A nanobody against a Pseudomonas DUF1824 family protein

The surface that this nanobody covers on its target, a DUF1824 family protein from Pseudomonas, is made of helices and an adjoining loop. It mixes hydrophobic side chains, including an exposed phenylalanine, with the positive charges of a lysine and an arginine. All structures and binding effects described here come from computation, and none has been measured at the bench.

Target sequence: MDTCQSFSTVEIKNLVFQHLCDCSPAQQVVFAACRVPFYACTRLRFGEPEDVLVVAELPNGILYFGEGDEGFGLGLPDGQGRLHCQGQYALALTQALSRAGFHR

Starting nanobody sequence: QVKLEESGGGLVQAGRSLRLSCAASEHTFSIYAMGWFRQAPGKERESVAVINEDGSITSYADSVKGRFTISRDNAKKTLYLQMNSLKPEDTAVYYCAAIDLDPDGENSWGQGTQVTVSS

Co-folded model of the target and the binder:
């Protein structure tokens, strides 16, 4: 019995758009250039697997949305098809992009 | 895949207006959030304005607020940028693009349309 309720595609797109409106003009270009069709991936946090949604592939990391976090984070591929969490998570999109080197 | 074509650019005197259009070839145009972007010579590309799928939410760069208006007509699969009170600083190549994706969407940019504002 699966009782996990996740955001719908429309809800996720709306939330990403609202976050994007708070990004700088330069950050919006980066997101538009690096975004991907959203796909599920596994994040490792303290060795524990957790599903996240990849929304962009940046030159220095994978930008993901954590449904449970209701926020964004960065990850690095571990060579096993999973992501190691890179620093803080549950961020606003503008904060995640800044940590990836794309400042406001 | 979404194919985008910008039009409406040209040479115009400062203080005048232009209206840019972006025609899409995709039946599912209405599922994309869209944006207008620009790149001036020697500068990095920057976002000008963004609009969500049904046009209910828009956001503008501070440099164009009050002068530019983004809009869309989903029945015509067309995105618009009304540019009023043009300034020489608005001189750039203007691009349209989808800024969010569905499973079958791809990152698409138009070829760009030149806007040149003379003093």
């Amino acid at each position: 019995m699966d009782t996990c309720q996740s955001f719908s595609t429309v809800e996720i797109k709306n939330l990403v758009f609202q976050h994007l409106c708070d990004c700088s003009p330069a950050q919006q270009v980066v997101f538009a250039a690096c975004r991907v069709p959203f796909y599920a991936c596994t994040r490792l946090r303290f060795g524990e697997p957790e599903d996240v949604l990849v929304v962009a592939e940046l030159p220095n990391g994978i930008l993901y949305f954590g449904e449970g976090d209701e926020g964004f984070g960065l990850g690095l591929p571990d060579g096993q098809g999973r992501l190691h969490c890179q620093g803080q998570y549950a961020l606003a999109l503008t904060q995640a992009l800044s940590r990836a080197g794309f400042h406001r | 895949q979404v194919k985008l074509e910008e039009s409406g650019g040209g040479l115009v005197q400062a203080g005048r207006s232009l209206r840019l259009s972006c025609a899409a070839s995709e039946h599912t145009f209405s599922i994309y959030a869209m944006g207008w972007f620009r790149q001036a010579p020697g500068k990095e590309r920057e976002s000008v304005a963004v609009i969500n799928e049904d046009g209910s939410i828009t956001s503008y760069a501070d440099s164009v607020k009050g002068r530019f208006t983004i809009s869309r007509d989903n029945a015509k699969k067309t995105l618009y940028l009304q540019m009023n009170s043009l300034k020489p600083e608005d001189t750039a190549v203007y691009y349209c693009a989808a800024i969010d994706l569905d499973p079958d969407g791809e990152n698409s940019w138009g070829q760009g349309t030149q806007v040149t504002v003379s003093s």

Residues are numbered sequentially along each chain, with no antibody numbering scheme. At the start, the nanobody's A33 in CDR1 and V50, N52 and I57 in CDR2 surround target F17. Framework residues F37, R45, S47 and W109 cover target P25, Q28, V29 and A32, while CDR3 runs between target K13 and R35. Each candidate carries mutations in the nanobody and is compared with the incumbent, the best design so far.

The first candidate combines D100E, L101Q and N107W in CDR3. D100 forms a salt bridge with target K13, L101 lies against target R35, V36 and P37, and N107 hydrogen-bonds to target R35 and the backbone of target A33. Predicted binding is greatly reduced. The model finds no reliable pose, and the blame cannot be divided among a longer acid, a lost hydrophobic group and a bulky ring.

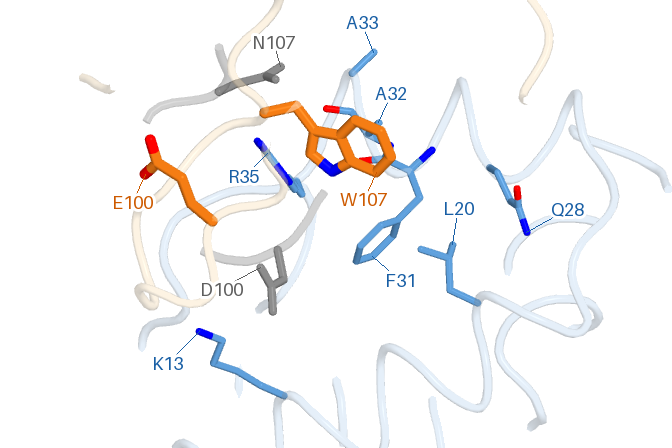
N107W and D100E overlaid on the incumbent's pose near target K13, A33 and R35, with old side chains gray, new ones orange and target residues blue. Dashes in these pictures mark polar contacts in a single prediction; some don't hold up in repeat predictions, and the text doesn't count them.

I99D changes a CDR3 residue that packs against target L20 and makes a backbone hydrogen bond to target R35. Predicted affinity decreases sharply, and no dependable pose remains. A carboxylate beside a leucine would shed water with little in return, which probably outweighs any attraction to the nearby arginine.

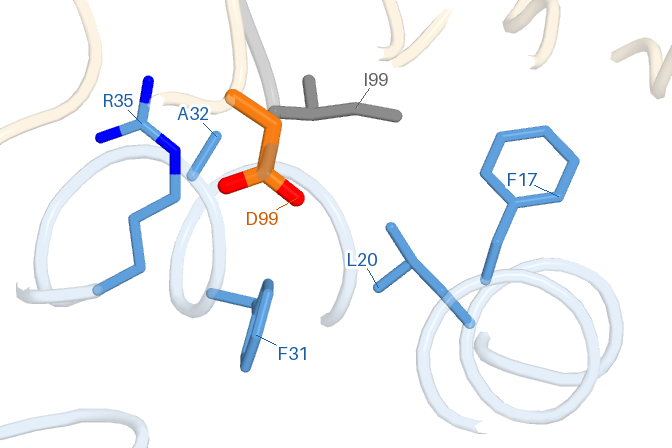
I99D overlaid on the incumbent's pose, with target F17, L20 and R35.

A98V enlarges the preceding residue, whose contact is a backbone hydrogen bond to target R35. Predicted binding is improved, and this candidate becomes the incumbent. Valine keeps the bond and adds packing against R35, plausibly along the arginine's nonpolar stem. Further along CDR3, L101 now reaches target V55 and P103 meets target F38, so part of the benefit may come from a reseated loop.

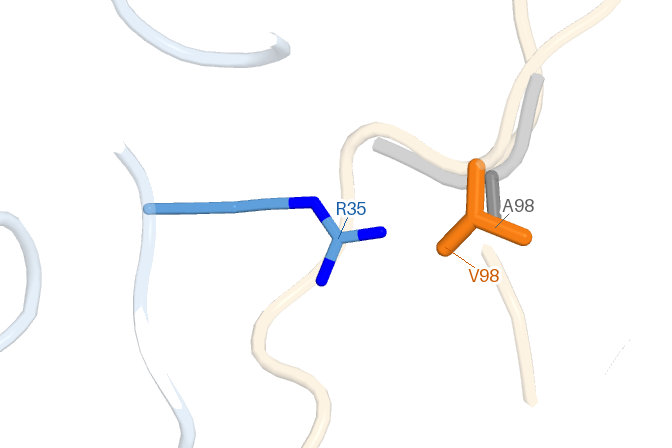
A98V beside target R35.

E53D shortens a CDR2 acid that began in a salt bridge with target K13 but only grazes K13 and N14 in the incumbent. There is a large decrease in predicted affinity. D53 holds no steady contact, and although D102 gains packing on K13, it is lost for V98 on target R35, D100 on K13 and L101 on target V55. Glutamate's reach may matter, but so faint a contact hardly explains the size of the effect.

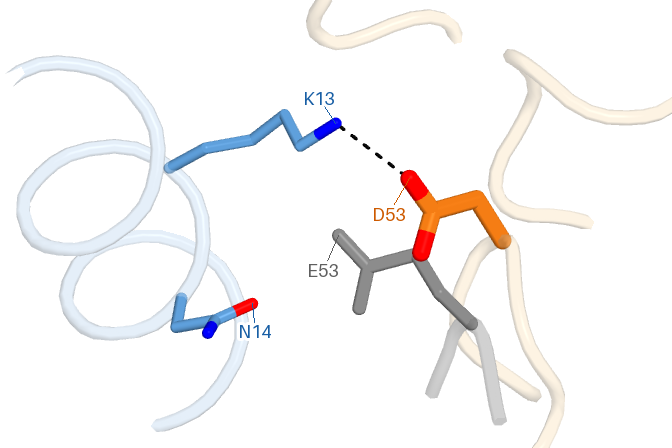
E53D with target K13 and N14.

I51P, D100N and L101K come together next. I51 in CDR2 brushes target F17, D100 pairs with target K13, and L101 now rests among target I12, K13, V16, F38 and V55. Predicted binding is severely reduced, and the complex cannot be placed with confidence. Proline may distort the backbone, while the other mutations remove a negative charge and add a positive one near K13; any of these could be responsible.

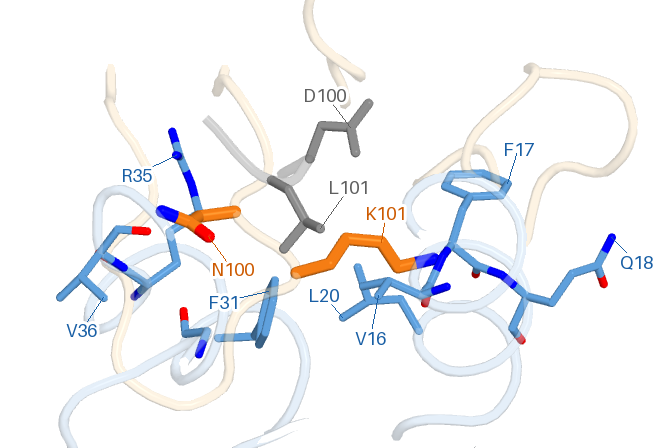
L101K and D100N overlaid on the incumbent's pose, with target V16, R35 and V55.

Another candidate joins I51P with V98T and G105Y. I51 has only its light contact with target F17, V98 packs on target R35, and G105 in CDR3 skims target P37. Predicted affinity decreases steeply, with no trustworthy pose. The proline shared with the previous candidate is a suspect, but so are a polar group at 98 and a large ring in place of a flexible glycine.

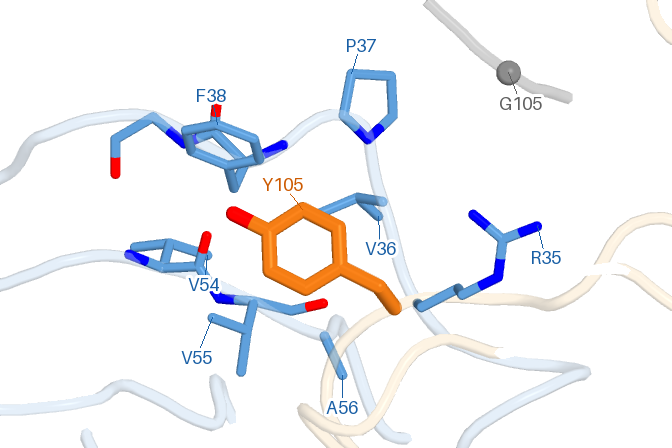
G105Y overlaid on the incumbent's pose, with target R35, P37 and F38.

I99L moves the branch point of a side chain that packs on target F17 and L20 in the incumbent. Predicted binding is reduced. Leucine keeps L20 and reaches target A32 but gives up F17, while V98 loses its packing on target R35 and P103 on target F38. The two residues are isomers, so shape appears to matter here as well as hydrophobicity.

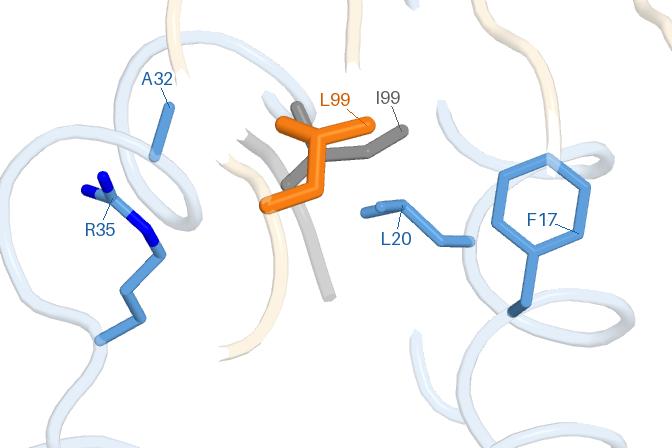
I99L among target F17, L20, A32 and R35.

E53L puts a hydrophobic residue in place of the glutamate at the fringe of target K13 and N14. The predicted affinity decreases. L53 merely brushes N14, and L101 trades target V16 and V55 for P37 as V98 loses its packing on target R35. Since aspartate also does worse, neither charge nor bulk alone seems to replace glutamate.

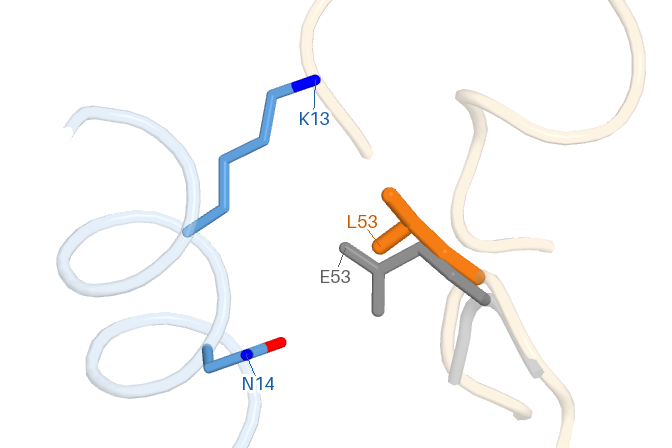
E53L with target K13 and N14.

I57M, V98Q and G105W alter residues that respectively pack on target F17, pack on target R35 and skim target P37. Together they reduce predicted binding. M57 adds target Q18, but Q98 keeps only the backbone bond to R35, and W105 gains no real hold on P37. I99 also leaves F17 and P103 leaves target F38. Lost CDR3 packing may outweigh the gain, though no mutation is isolated.

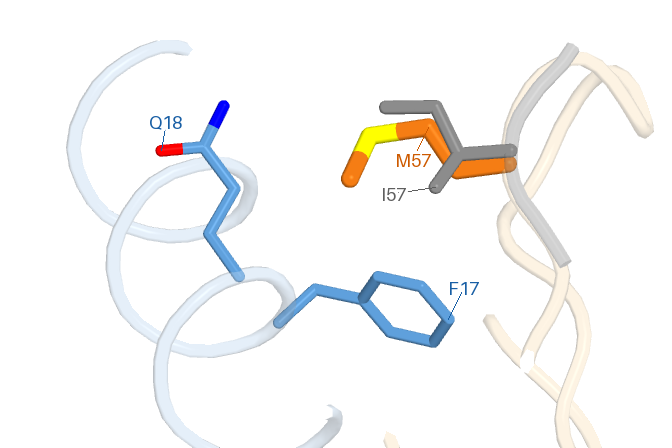
I57M with target F17 and Q18.

I99V removes one carbon from the isoleucine that touches target F17 and L20. Predicted binding is strongly reduced, and no convincing pose is found. Valine retains the branching but probably cannot span the space. With the aspartate and leucine results, this suggests a site that needs isoleucine's length, shape and nonpolar character together.

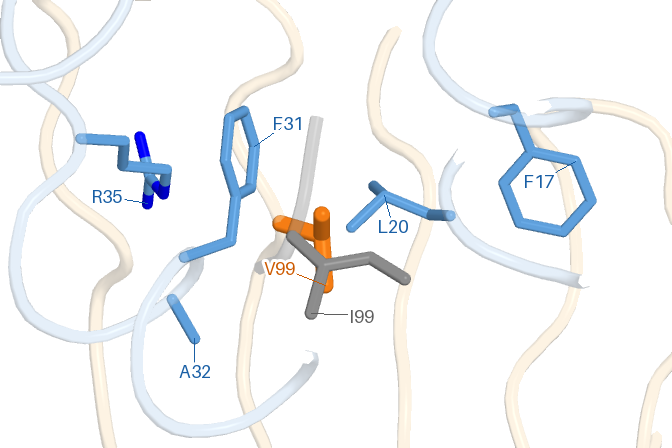
I99V overlaid on the incumbent's pose, with target F17, L20 and A32.

E53D returns alongside L101Y and P103L. E53 lies at the edge of target K13 and N14, L101 occupies the patch around target V16, F38 and V55, and P103 packs on F38. Predicted affinity decreases. D53 again has no steady partner, Y101 sits on target R35 and P37, and L103 only grazes P37. Tyrosine may fit the patch poorly, but E53D is already costly alone, so the other mutations cannot be judged separately.

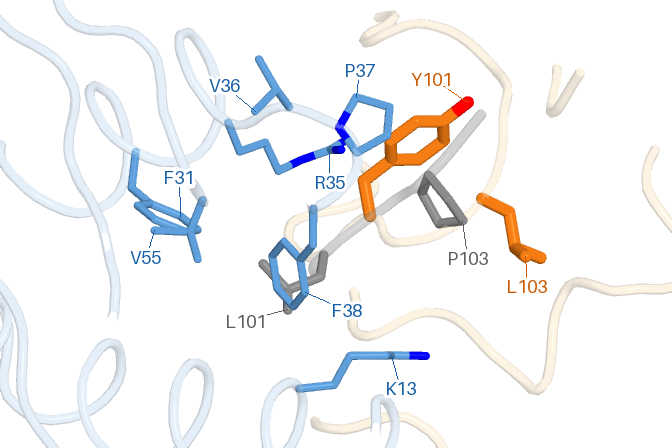
L101Y and P103L with target R35, P37, F38 and V55.

D100N by itself removes the charge from a residue that packs against target K13, forms a salt bridge with it and makes a backbone hydrogen bond to target R35. The reduction in predicted binding is large. N100 retains only a glancing contact with R35, and packing is lost for V98 on R35, I99 on target F17 and L101 on target V55. Asparagine is nearly the same size, so the charge probably anchors this stretch of CDR3.

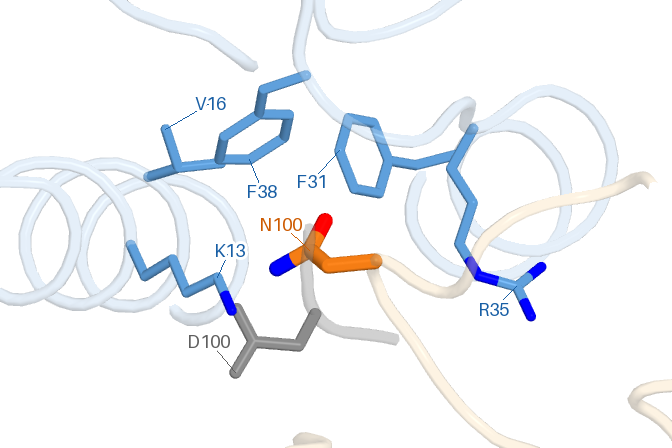
D100N with target K13, V16 and R35.

V50M lengthens a CDR2 side chain that packs on target F17. Predicted affinity decreases. Methionine touches more of the target, adding L20, C21 and Q28, and I99 regains its backbone bond to target R35. However, I99 loses F17, and L101 loses target K13 and V16. The larger residue seems to win its contacts at the expense of CDR3.

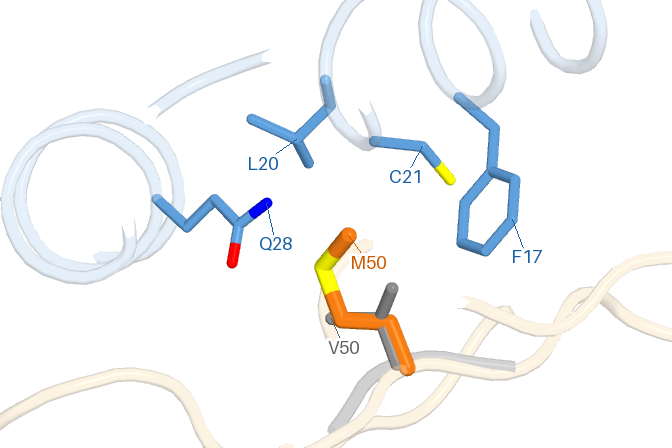
V50M among target F17, L20, C21 and Q28.

A33I, V50W and N52Y enlarge three nanobody residues that all pack on target F17. Predicted binding is heavily reduced, leaving the pose uncertain. Large hydrophobic groups can suit an aromatic partner, but together these probably crowd the space that receives the ring.

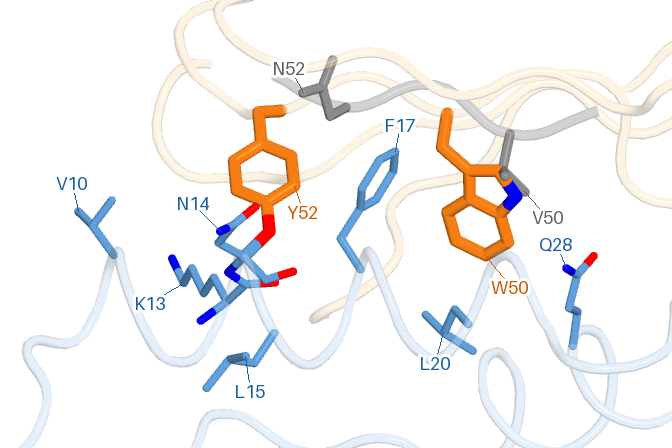
V50W and N52Y with target K13, N14, F17 and L20.

S59F places an aromatic ring where a CDR2 serine rests on target C21. A large decrease in predicted affinity follows, with no reliable pose. The likeliest reading is that the nanobody approaches the helix too closely here to admit phenylalanine.

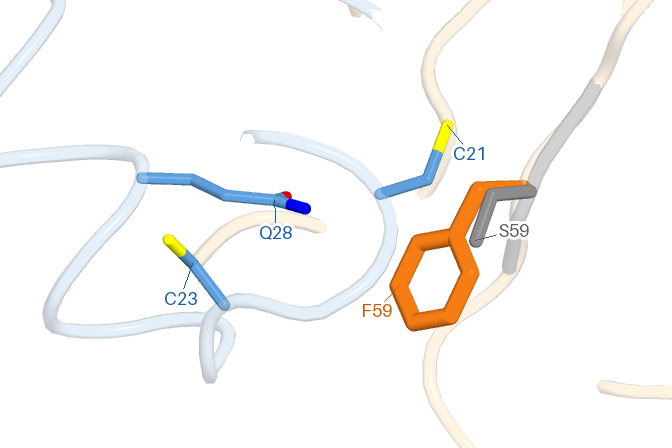
S59F overlaid on the incumbent's pose, with target C21, C23 and Q28.

L101I, D104G and N107S all fall in CDR3. L101 packs on target I12, K13, V16, F38 and V55, D104 brushes target P37, and N107 packs on target R35 and hydrogen-bonds to it and to the backbone of target A32. Predicted affinity increases, and the three mutations join A98V in a new incumbent. I101 exchanges I12 for target F31, G104 remains peripheral, and S107 keeps only the bond to A32. I99 adds packing on A32, and D102 gains a salt bridge with K13. The loop may settle more snugly, but the credit belongs to the set.

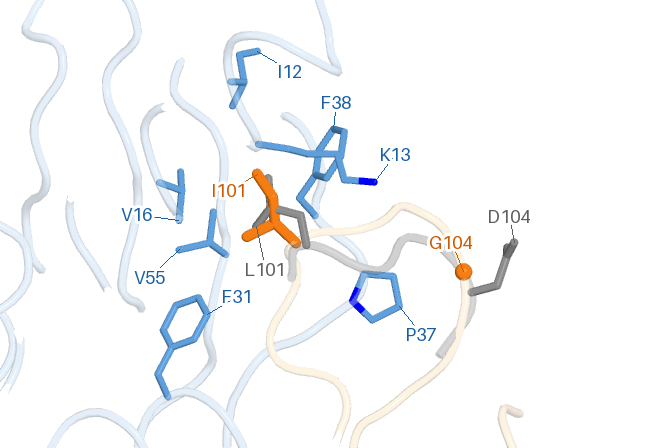
L101I and D104G with target V16, F31, P37, F38 and V55.

D100N is now made in this revised loop, where D100 still pairs with target K13 and bonds through its backbone to target R35. Predicted binding is again greatly reduced. N100 hardly reaches either residue, I31 in CDR1 loses its backbone hydrogen bond to K13, and I101 leaves target V55. The neighboring acid D102 apparently cannot stand in for D100.

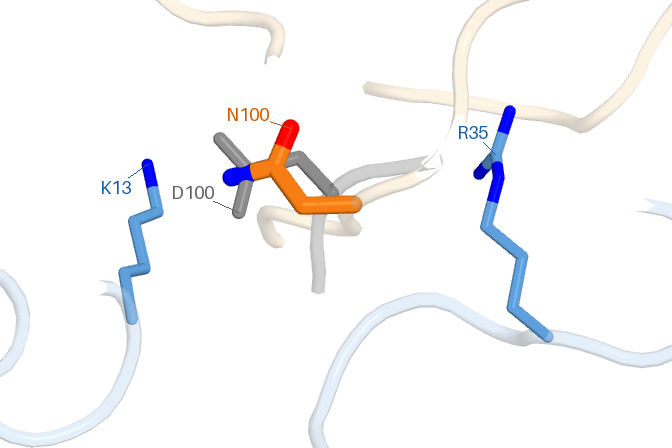
D100N with target K13 and R35.

V50F, P103V and G105M replace residues that respectively pack on target F17, pack on target F38 and lightly touch target R35 and P37. Predicted affinity decreases sharply, and the model settles on no credible pose. Crowding at 50 would agree with the methionine and tryptophan candidates, although changing a loop's proline and glycine could also disturb its shape.

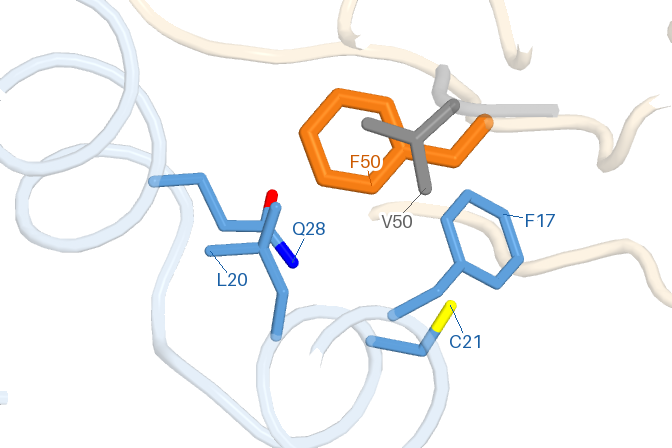
V50F with target F17, L20, C21 and Q28.

The best design overall carries A98V, L101I, D104G and N107S. Its predicted binding is greatly improved over the start, and its interface is modelled with confidence.

Final nanobody sequence: QVKLEESGGGLVQAGRSLRLSCAASEHTFSIYAMGWFRQAPGKERESVAVINEDGSITSYADSVKGRFTISRDNAKKTLYLQMNSLKPEDTAVYYCAVIDIDPGGESSWGQGTQVTVSS

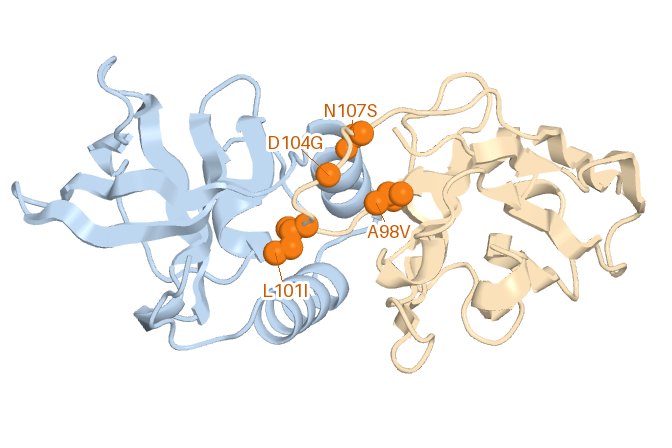
The final complex, with the target pale blue, the nanobody pale orange and the side chains that differ from the start as orange spheres.

The predictions favor a binder that meets target K13 with acidic side chains. Aspartate at nanobody position 100 has the clearest support, glutamate is preferred at 53, and D102 supplies another salt bridge. Hydrophobic contacts need a close fit: isoleucine at 99 against target F17, L20 and A32, and an aliphatic residue at 101 against target V16, F31, F38 and V55, with P103 also on F38. Valine is favored over alanine at 98, although its packing on target R35 does not persist in the final model. I101, G104 and S107 are supported only as a group.

Around target F17 and C21, the predictions favor keeping the nanobody's A33, V50, N52, I57 and S59. The framework contacts with target P25, Q28, V29 and A32 persist but are untested. The changes to avoid are neutralizing D100, shortening or neutralizing E53, reshaping or charging I99, and adding bulk at 50 or 59. On this surface, extra contacts at one position are not predicted to help when CDR3 loses its fit in exchange.